Designing a small helical binder for a CheW-like protein

A surface that mixes oily side chains with polar backbone sets a binder a chemical problem: covering the oily parts is favorable, but any polar group buried along the way loses its water and needs a new partner. The target here, a CheW-like domain-containing protein from Methylophaga, offered such a surface, made mostly of strands and loops. Every binding effect described below is a computed prediction, as is every structure, and none was measured.

Target sequence: MSEQGNFVHCMLIPLEQRYLLLPNTAVAEVLPMPKLNQQSQSRIKISWREQDMPIVDLEQLLGQQTHSTSASKVCIVNALNRDSELTVYAFPCWGAPQLITVNEFALQPTHDESHSEYIHCQLKIGNKVAVIPQLDNIESYLKNLA

Starting binder, 77 residues: MSEERIERIEERFEELEEEFEELIEEEEEEGDDEEKRLLREVRREYDFYKANKDNPRIPIIAGPLILLKMQFIIRRQ

Co-folded model of the target and the binder:
């Protein structure tokens, strides 16, 4: 190993109560929260680069009471399973995402496993609680809202 | 629980490995500098995963992150 302790470059994205952990290559852009385009009760969208995209609050999907309007930013993500229905989507974020390098010594899986189809695992990074999302399932959820 | 997650990660890597190796060969000849750097980064991370996967923290935590990076770089095409 040429550089001890550096192996995965990630974005640590602040949610309302915890953090979202994504590889750096997943994130297209971070922007101030735009005005929400509410077409229906079940479908909230934002405009970005002349296209509308859905916004999804992961903690709300996990069954938490959230205040999505208190998010100051959006984190725009390229769809993993890109098609004509979904090319990009966004997570609300409660602060500035951080670039971090994930290594084997900094990660501690938590015993408190929130069983949700929308997360792969929950872990501790220092004193922060983060989740690695199941992007396939989140994107399937977004496609089914249409 | 942990064993099932590890098996799923391995299956996903096996599904993508051939396509990833083909992409590496193509982009080393024709890719721009940024694409080459990203591919080398992901290859190094995958090599690390393979060398250390007997430690279950690697496939449970690092594995999904590396897998996502591999999927994103393959699907940028």
């Amino acid at each position: 190993m040429s550089e001890q302790g550096n192996f995965v470059h990630c974005m640590l994205i602040p949610l309302e109560q915890r953090y979202l952990l994504l590889p750096n290559t997943a994130v297209a852009e971070v922007l101030p929260m735009p005005k929400l385009n509410q077409q229906s009760q079940s479908r909230i969208k934002i405009s970005w680069r002349e296209q509308d995209m859905p916004i999804v609050d992961l903690e709300q999907l996990l069954g938490q009471q959230t205040h999505s309007t208190s998010a100051s930013k959006v984190c725009i993500v390229n769809a993993l399973n890109r098609d004509s229905e979904l090319t990009v989507y966004a997570f609300p974020c409660w602060g500035a995402p951080q670039l971090i390098t994930v290594n084997e010594f900094a990660l501690q899986p938590t015993h408190d496993e929130s069983h949700s189809e929308y997360i792969h695992c929950q872990l501790k990074i220092g004193n922060k609680v983060a989740v690695i999302p199941q992007l396939d399932n989140i994107e399937s959820y977004l496609k089914n809202l249409a | 629980m942990s064993e099932e997650r590890i098996e799923r990660i391995e299956e996903r890597f096996e599904e993508l490995e051939e396509e990833f190796e083909e992409l590496i060969e193509e982009e080393e000849e024709e890719g721009d500098d940024e694409e080459k750097r990203l591919l080398r980064e992901v290859r190094r991370e995958y090599d690390f995963y393979k060398a250390n996967k007997d430690n279950p923290r690697i496939p449970i935590i690092a594995g999904p992150l590396i897998l996502l990076k591999m999927q994103f770089i393959i699907r940028r095409q």

The binder had three helices. In the starting model, the third laid hydrophobic side chains across the target from Pro109 to Leu80, the second lay against the strand carrying the target's Phe7, Val8 and His9, and the first supplied salt bridges. Each variant was built on the baseline, meaning the best design up to that point, and compared with it.

F48W was predicted to bind about as well as the starting design. The binder's Phe48, in the second helix, rested against the target's Phe7, and tryptophan did the same. The larger ring found no new partner, and the binder's Leu65 lost touch with the target's Val102. The baseline was unchanged.

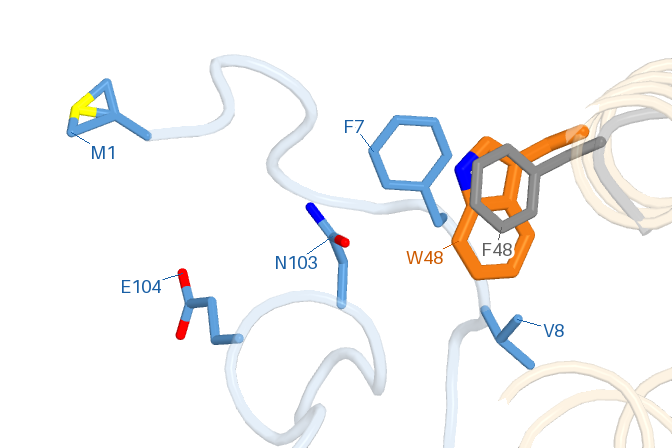
F48W near the target's Phe7 and Val8, with the old side chain in gray, the new one in orange and target residues in blue. These views use one predicted model apiece and draw its polar contacts as dashes; some don't hold up in repeat predictions, and the text doesn't count them.

M1A made no real difference to predicted binding and was not kept. Met1, at the binder's amino terminus, had leaned on the target's His115, whereas alanine made no lasting contact. Chain ends are often mobile, which may explain why this contact was dispensable.

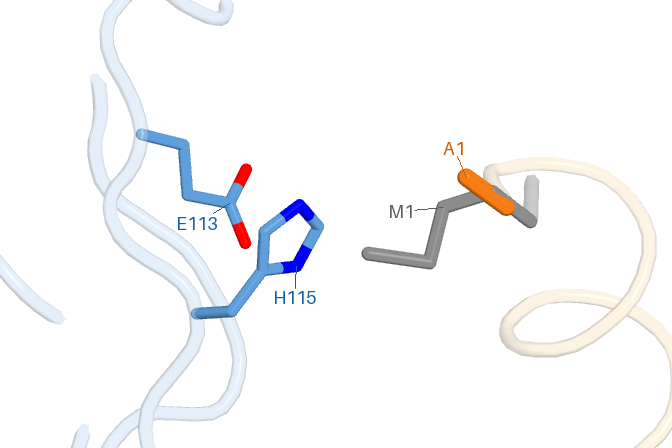
M1A beside the target's Glu113 and His115.

With R44E, predicted binding again stayed level. The binder's Arg44, in the second helix, only grazed the target's Phe7, and glutamate had no stable partner. That a charge reversal mattered so little suggested a position outside the working interface. Arginine stayed.

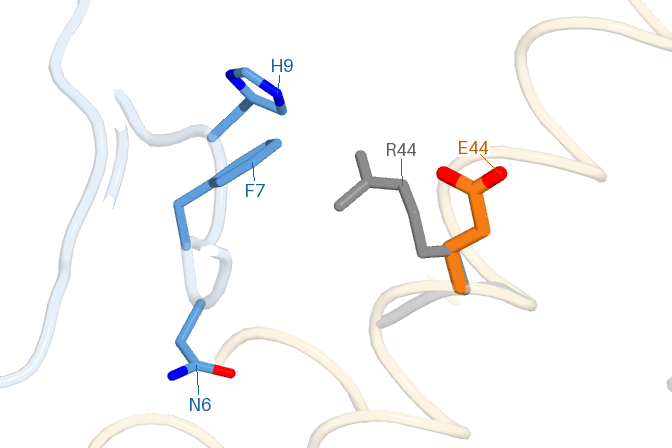
R44E near the target's Asn6, Phe7 and His9.

L68Y was predicted to bind far better. In the middle of the binder's third helix, Leu68 had sat against the target's Pro23 and Leu135. Tyrosine kept those contacts, reached the target's Leu80, and hydrogen bonded to the backbone of its Pro133 and Leu135. The likely explanation was that tyrosine suited both characters of this spot, with a ring to cover hydrophobic side chains and a hydroxyl to satisfy the backbone beside them. Hydrogen bonds also appeared elsewhere, from the binder's Glu41, Glu45 and Gln71 to the target's Asn24, His9 backbone and Asn81, respectively. This variant became the baseline.

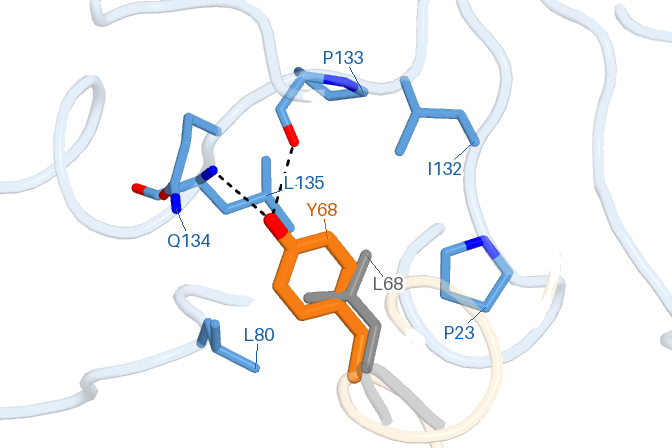
L68Y among the target's Pro23, Leu80, Pro133 and Leu135.

E45Y weakened predicted binding and was dropped. The binder's Glu45, in the second helix, had touched the target's Val8 and hydrogen bonded to the backbone of His9. Tyrosine spread over the target's Asn6, Phe7 and Val8 and bonded to the Phe7 backbone instead. Meanwhile, the binder's Glu41 lost the target's His9 and Asn24, and its Arg12 lost a salt bridge to the target's Asp136. The bulky ring may have shifted the binder enough to cost more than it gained locally.

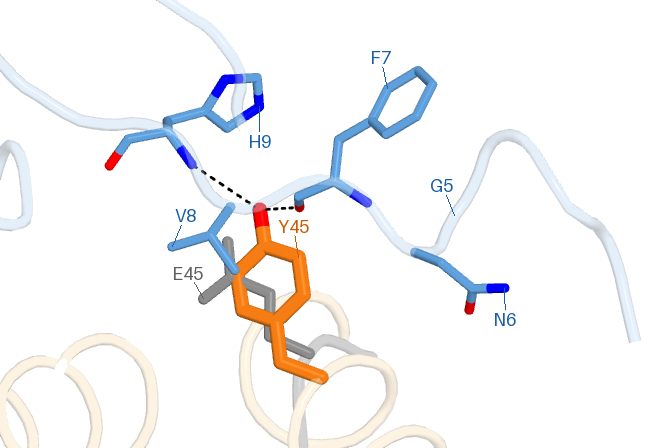
E45Y along the target's Asn6, Phe7, Val8 and His9.

R12M+Y68F was predicted to bind worse, so neither edit went forward. Methionine in the binder's first helix gave up the salt bridge from Arg12 to the target's Asp136. Phenylalanine at position 68 still covered the target's Pro23, Leu80 and Leu135 and added Ala26, but without a hydroxyl it could not bond to the backbone of Pro133 and Leu135. The result fitted a role for these polar contacts, although the loss could not be divided between the edits.

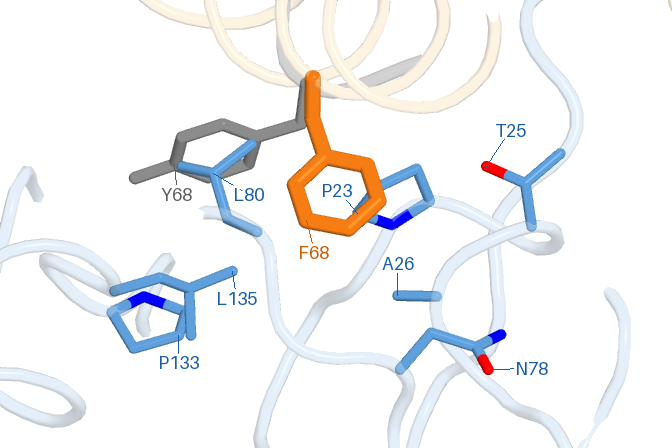
The Y68F edit near the target's Pro23, Ala26, Leu80, Pro133 and Leu135.

For R5E+F72Y, the prediction was essentially unchanged, and the baseline stood. The binder's Arg5, in the first helix, had lain against the target's His120 and bonded to its backbone, while glutamate hardly reached it. In the third helix, Tyr72 kept the contacts of Phe72 with the target's Thr25, Ala26, Asn78 and Leu80 and added a hydrogen bond to the Asn78 backbone. A gain and a loss may have cancelled, or neither may have mattered much.

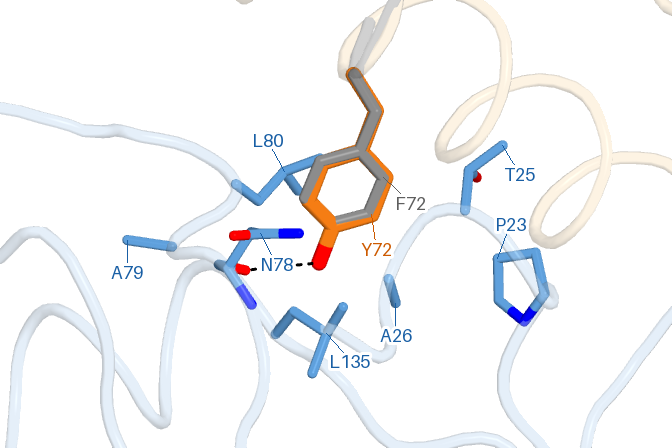
The F72Y edit beside the target's Thr25, Ala26, Asn78 and Leu80.

R5L was predicted to bind much like the baseline and was set aside. Leucine preserved the packing against the target's His120 but could not make arginine's hydrogen bond to the backbone. Tested alone, that bond appeared to be worth little, perhaps because water competes well for exposed polar groups.

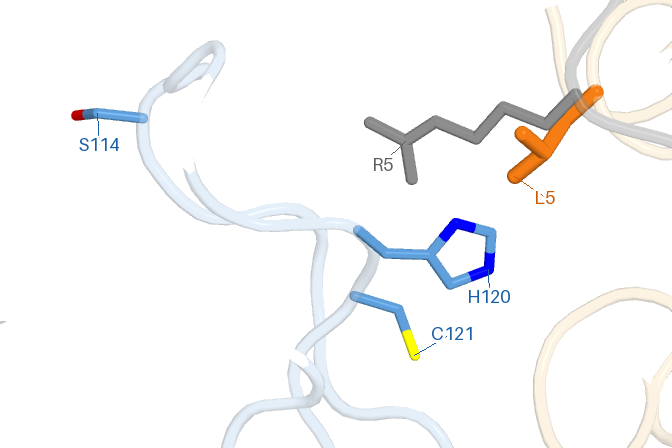
R5L next to the target's His120 and Cys121.

E41Q+L65W was predicted to bind far worse and was rejected. In the baseline, the binder's Glu41 touched the target's His9 and bonded to Asn24, while its Leu65, in the third helix, nestled among the target's Cys10, Leu21, Leu22 and Ile132. The variant could not be placed reliably on the target, so there were no new contacts to interpret. Crowding by tryptophan in a hollow that suited leucine seemed the likelier cause, given how closely glutamine resembles glutamate in shape, but neither edit was tested alone.

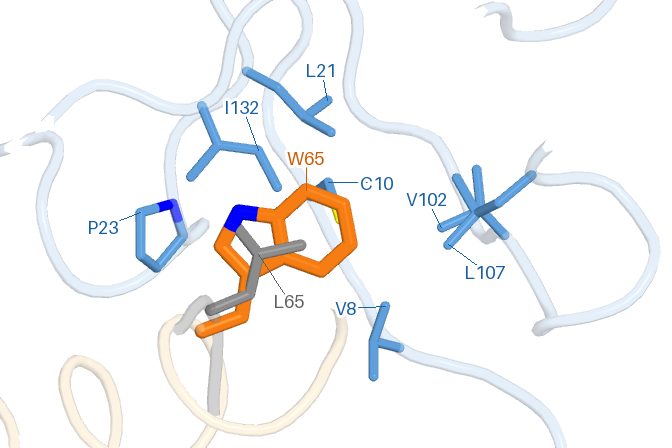
The L65W edit with the target's Cys10, Leu21, Val102 and Ile132.

I60L+F72I improved predicted binding and became the new baseline. Both edits lay in the binder's third helix. Ile60 had offered only a backbone hydrogen bond to the target's His120; leucine kept it and added packing against Pro109 and Cys121, plausibly because its branch sits farther from the main chain. Ile72 covered less than phenylalanine, retaining the target's Ala26 and Leu80 but leaving Thr25 and Asn78.

The contacts shifted more widely too. The binder's Ile9 met the target's His120, its Pro64 reached Ile132, and its Glu19 formed a salt bridge with Arg82, while the hydrogen bonds from the binder's Glu41 and Glu45 disappeared. The binder seemed to have settled slightly differently, and the credit belonged to the pair of edits.

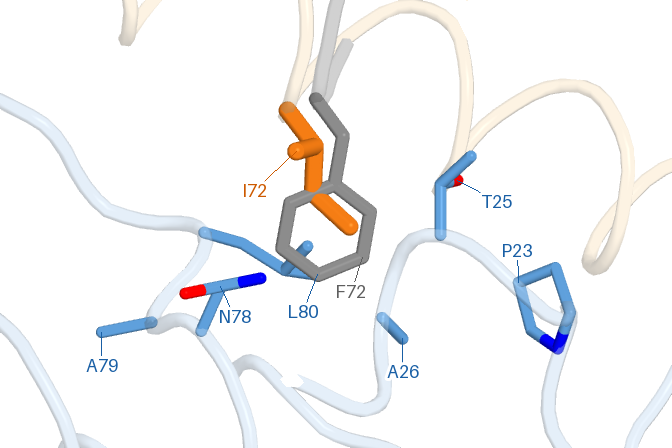
The F72I edit near the target's Thr25, Ala26, Asn78 and Leu80.

On this baseline, F48W left predicted binding about where it was. Where the binder's Phe48 touched only the target's Phe7, tryptophan extended from Gly5 through Val8 and hydrogen bonded to Asn6. These residues lie near the target's amino terminus and may be too mobile for extra contact to pay off. Phenylalanine was retained.

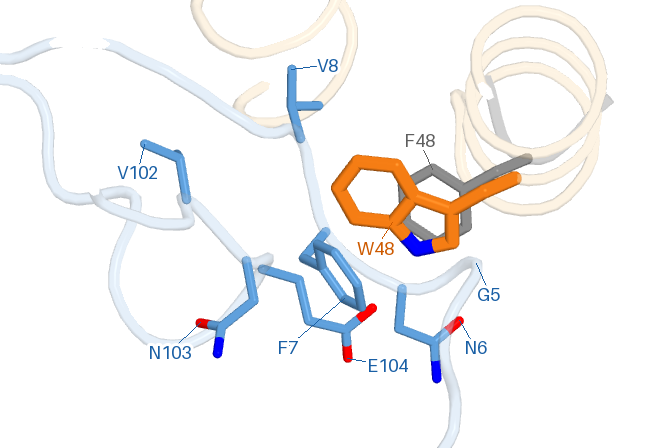
F48W against the target's Gly5, Asn6, Phe7 and Val8.

V42I was neutral for predicted binding and was not adopted. Neither valine nor isoleucine at this position in the binder's second helix made lasting contact with the target, so the added carbon had nothing there to cover.

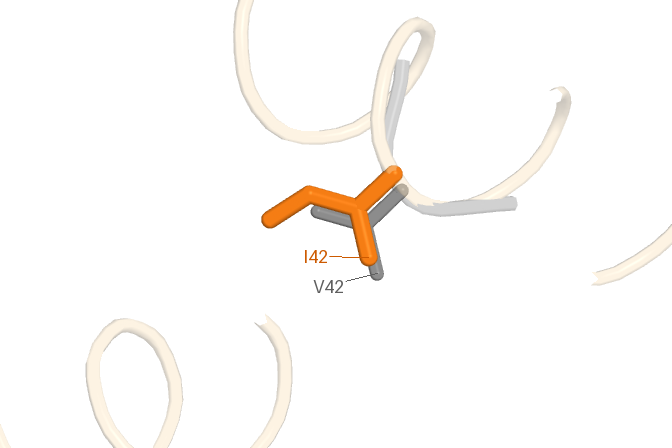
V42I in the binder, with no target residue close enough to be drawn.

P64E was predicted to bind worse. The binder's Pro64, in the third helix, had fitted against the target's His120 and Ile132, and glutamate kept only His120. The binder's Arg5 and Ile9 also stopped packing on that histidine, and its Glu19 lost the salt bridge to the target's Arg82. The earlier hydrogen bonds from the binder's Glu41 and Glu45 returned but did not make up the difference. Although glutamate usually suits a helix better than proline, a compact nonpolar ring was probably the better neighbor for Ile132. Proline stayed.

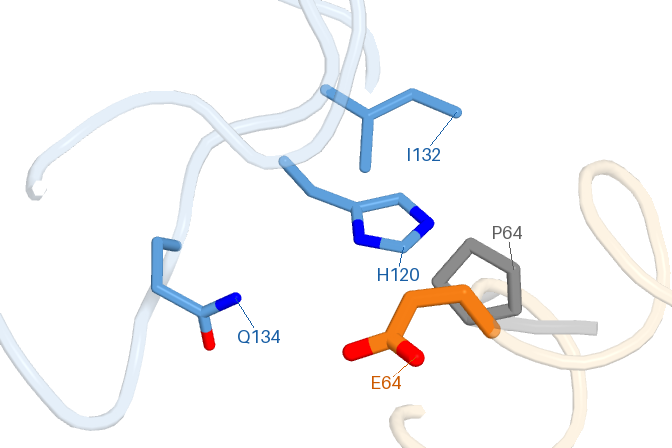
P64E beside the target's His120, Ile132 and Gln134.

F48W+R57K was predicted to bind on a par with the baseline, which was kept. This time the binder's Trp48 touched and bonded to the target's Asn6 in place of packing on Phe7. In the third helix, Lys57 reproduced the hydrogen bond from Arg57 to the backbone of the target's Leu107 and added contact with Pro109. Both edits preserved the chemical class of the side chain, which may be why little changed.

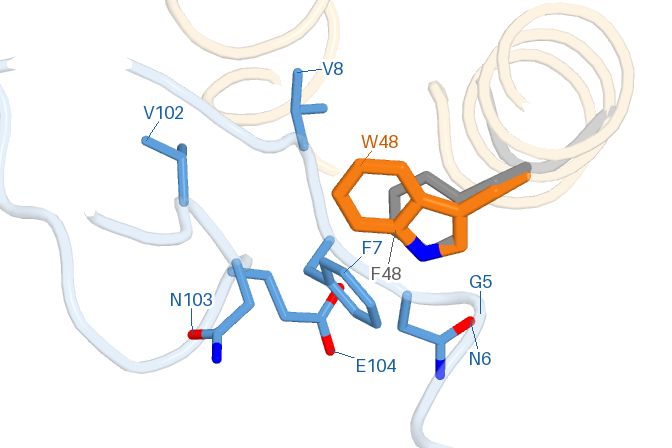
The F48W edit near the target's Asn6, Phe7 and Val8.

L60I+Y68L made predicted binding far worse and was discarded. These edits restored starting residues in the binder. Ile60 still touched the target's Pro109 but lost Cys121 and the backbone bond to His120. Leu68 kept the target's Pro23 and Leu135 but lost Leu80 and the bonds to the Pro133 and Leu135 backbone. The large drop agreed with the earlier gain from L68Y alone, though position 60 may have contributed. It also showed that Ile72, which was still present, could not sustain the improvement by itself.

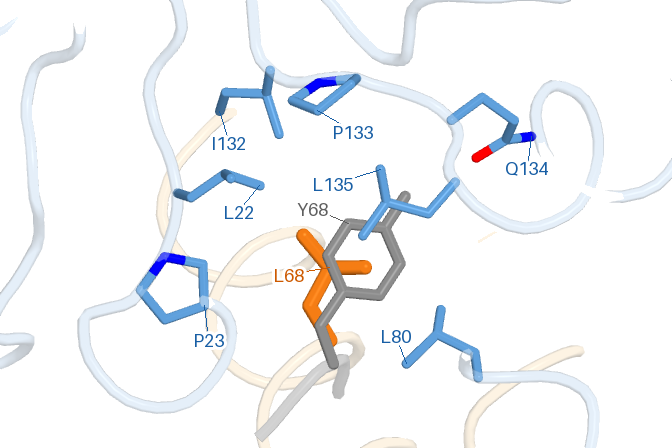
The Y68L edit among the target's Pro23, Leu80, Pro133 and Leu135.

F48W+I74L brought no appreciable change in predicted binding, and neither edit was kept. The binder's Trp48 again covered the target's Gly5 through Val8 and bonded to Asn6. At position 74 in the third helix, leucine merely brushed the target's Arg82, as isoleucine had, so the change of shape had little to act on.

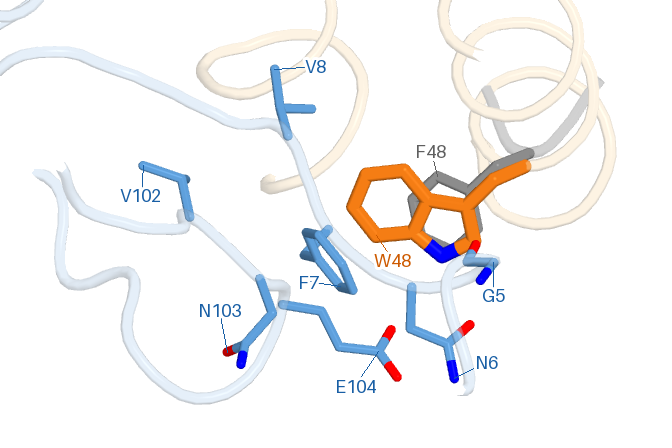
The F48W edit alongside the target's Gly5, Asn6, Phe7 and Val8.

R57K alone was predicted to bind about the same, leaving the baseline in place. Lysine held the binder's hydrogen bond to the backbone of the target's Leu107 and added packing against Leu107 and Pro109. Either long, positively charged side chain seemed able to serve this spot.

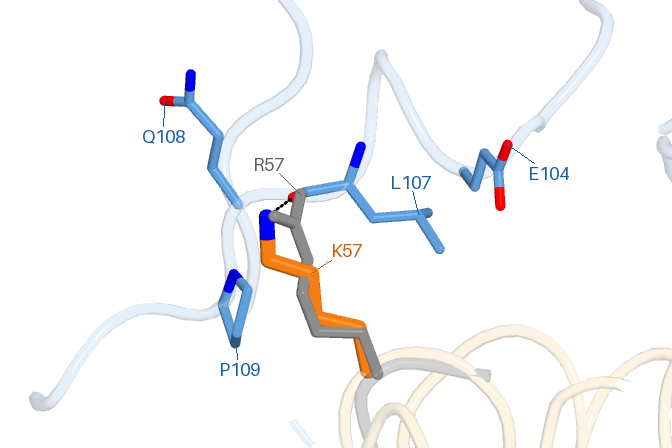
R57K near the target's Leu107, Gln108 and Pro109.

The best design overall carried I60L+L68Y+F72I. It was predicted to bind far better than the starting design, and its interface was modelled with confidence.

Final binder sequence: MSEERIERIEERFEELEEEFEELIEEEEEEGDDEEKRLLREVRREYDFYKANKDNPRIPLIAGPLILYKMQIIIRRQ

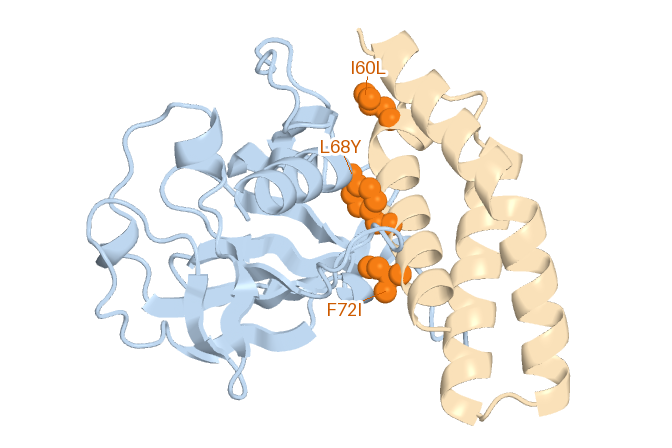
The final complex, with the target in pale blue, the binder in pale orange and the side chains that differ from the start as orange spheres.

For this target, the predictions favored an interface carried by the binder's third helix. The clearest preference was for tyrosine at position 68, with its ring against the target's Pro23, Leu80 and Leu135 and hydrogen bonds to the backbone of Pro133 and Leu135. Around it, they favored compact nonpolar side chains: Pro64 against the target's His120 and Ile132, Leu65 in the hollow around Cys10, Leu21 and Ile132, and, as a pair, Leu60 against Pro109 and Cys121 with Ile72 against Ala26 and Leu80. In the final model, salt bridges from the binder's Arg12 and Glu19 to the target's Asp136 and Arg82 accompanied this core, as did bonds from its Arg75 to the backbone of the target loop around Asn81, though none was tested in isolation.

The predictions argued against glutamate at binder position 64 and tyrosine at 45 and, less certainly because other edits came with them, against tryptophan at 65 and removal of the hydroxyl at 68. Binder positions 1, 5, 42, 44, 48, 57 and 74 tolerated the edits tried without benefiting. Extra contact at the margins did little, and the best predicted binding came from a closely fitted hydrophobic core that also gave nearby target backbone a hydrogen-bonding partner.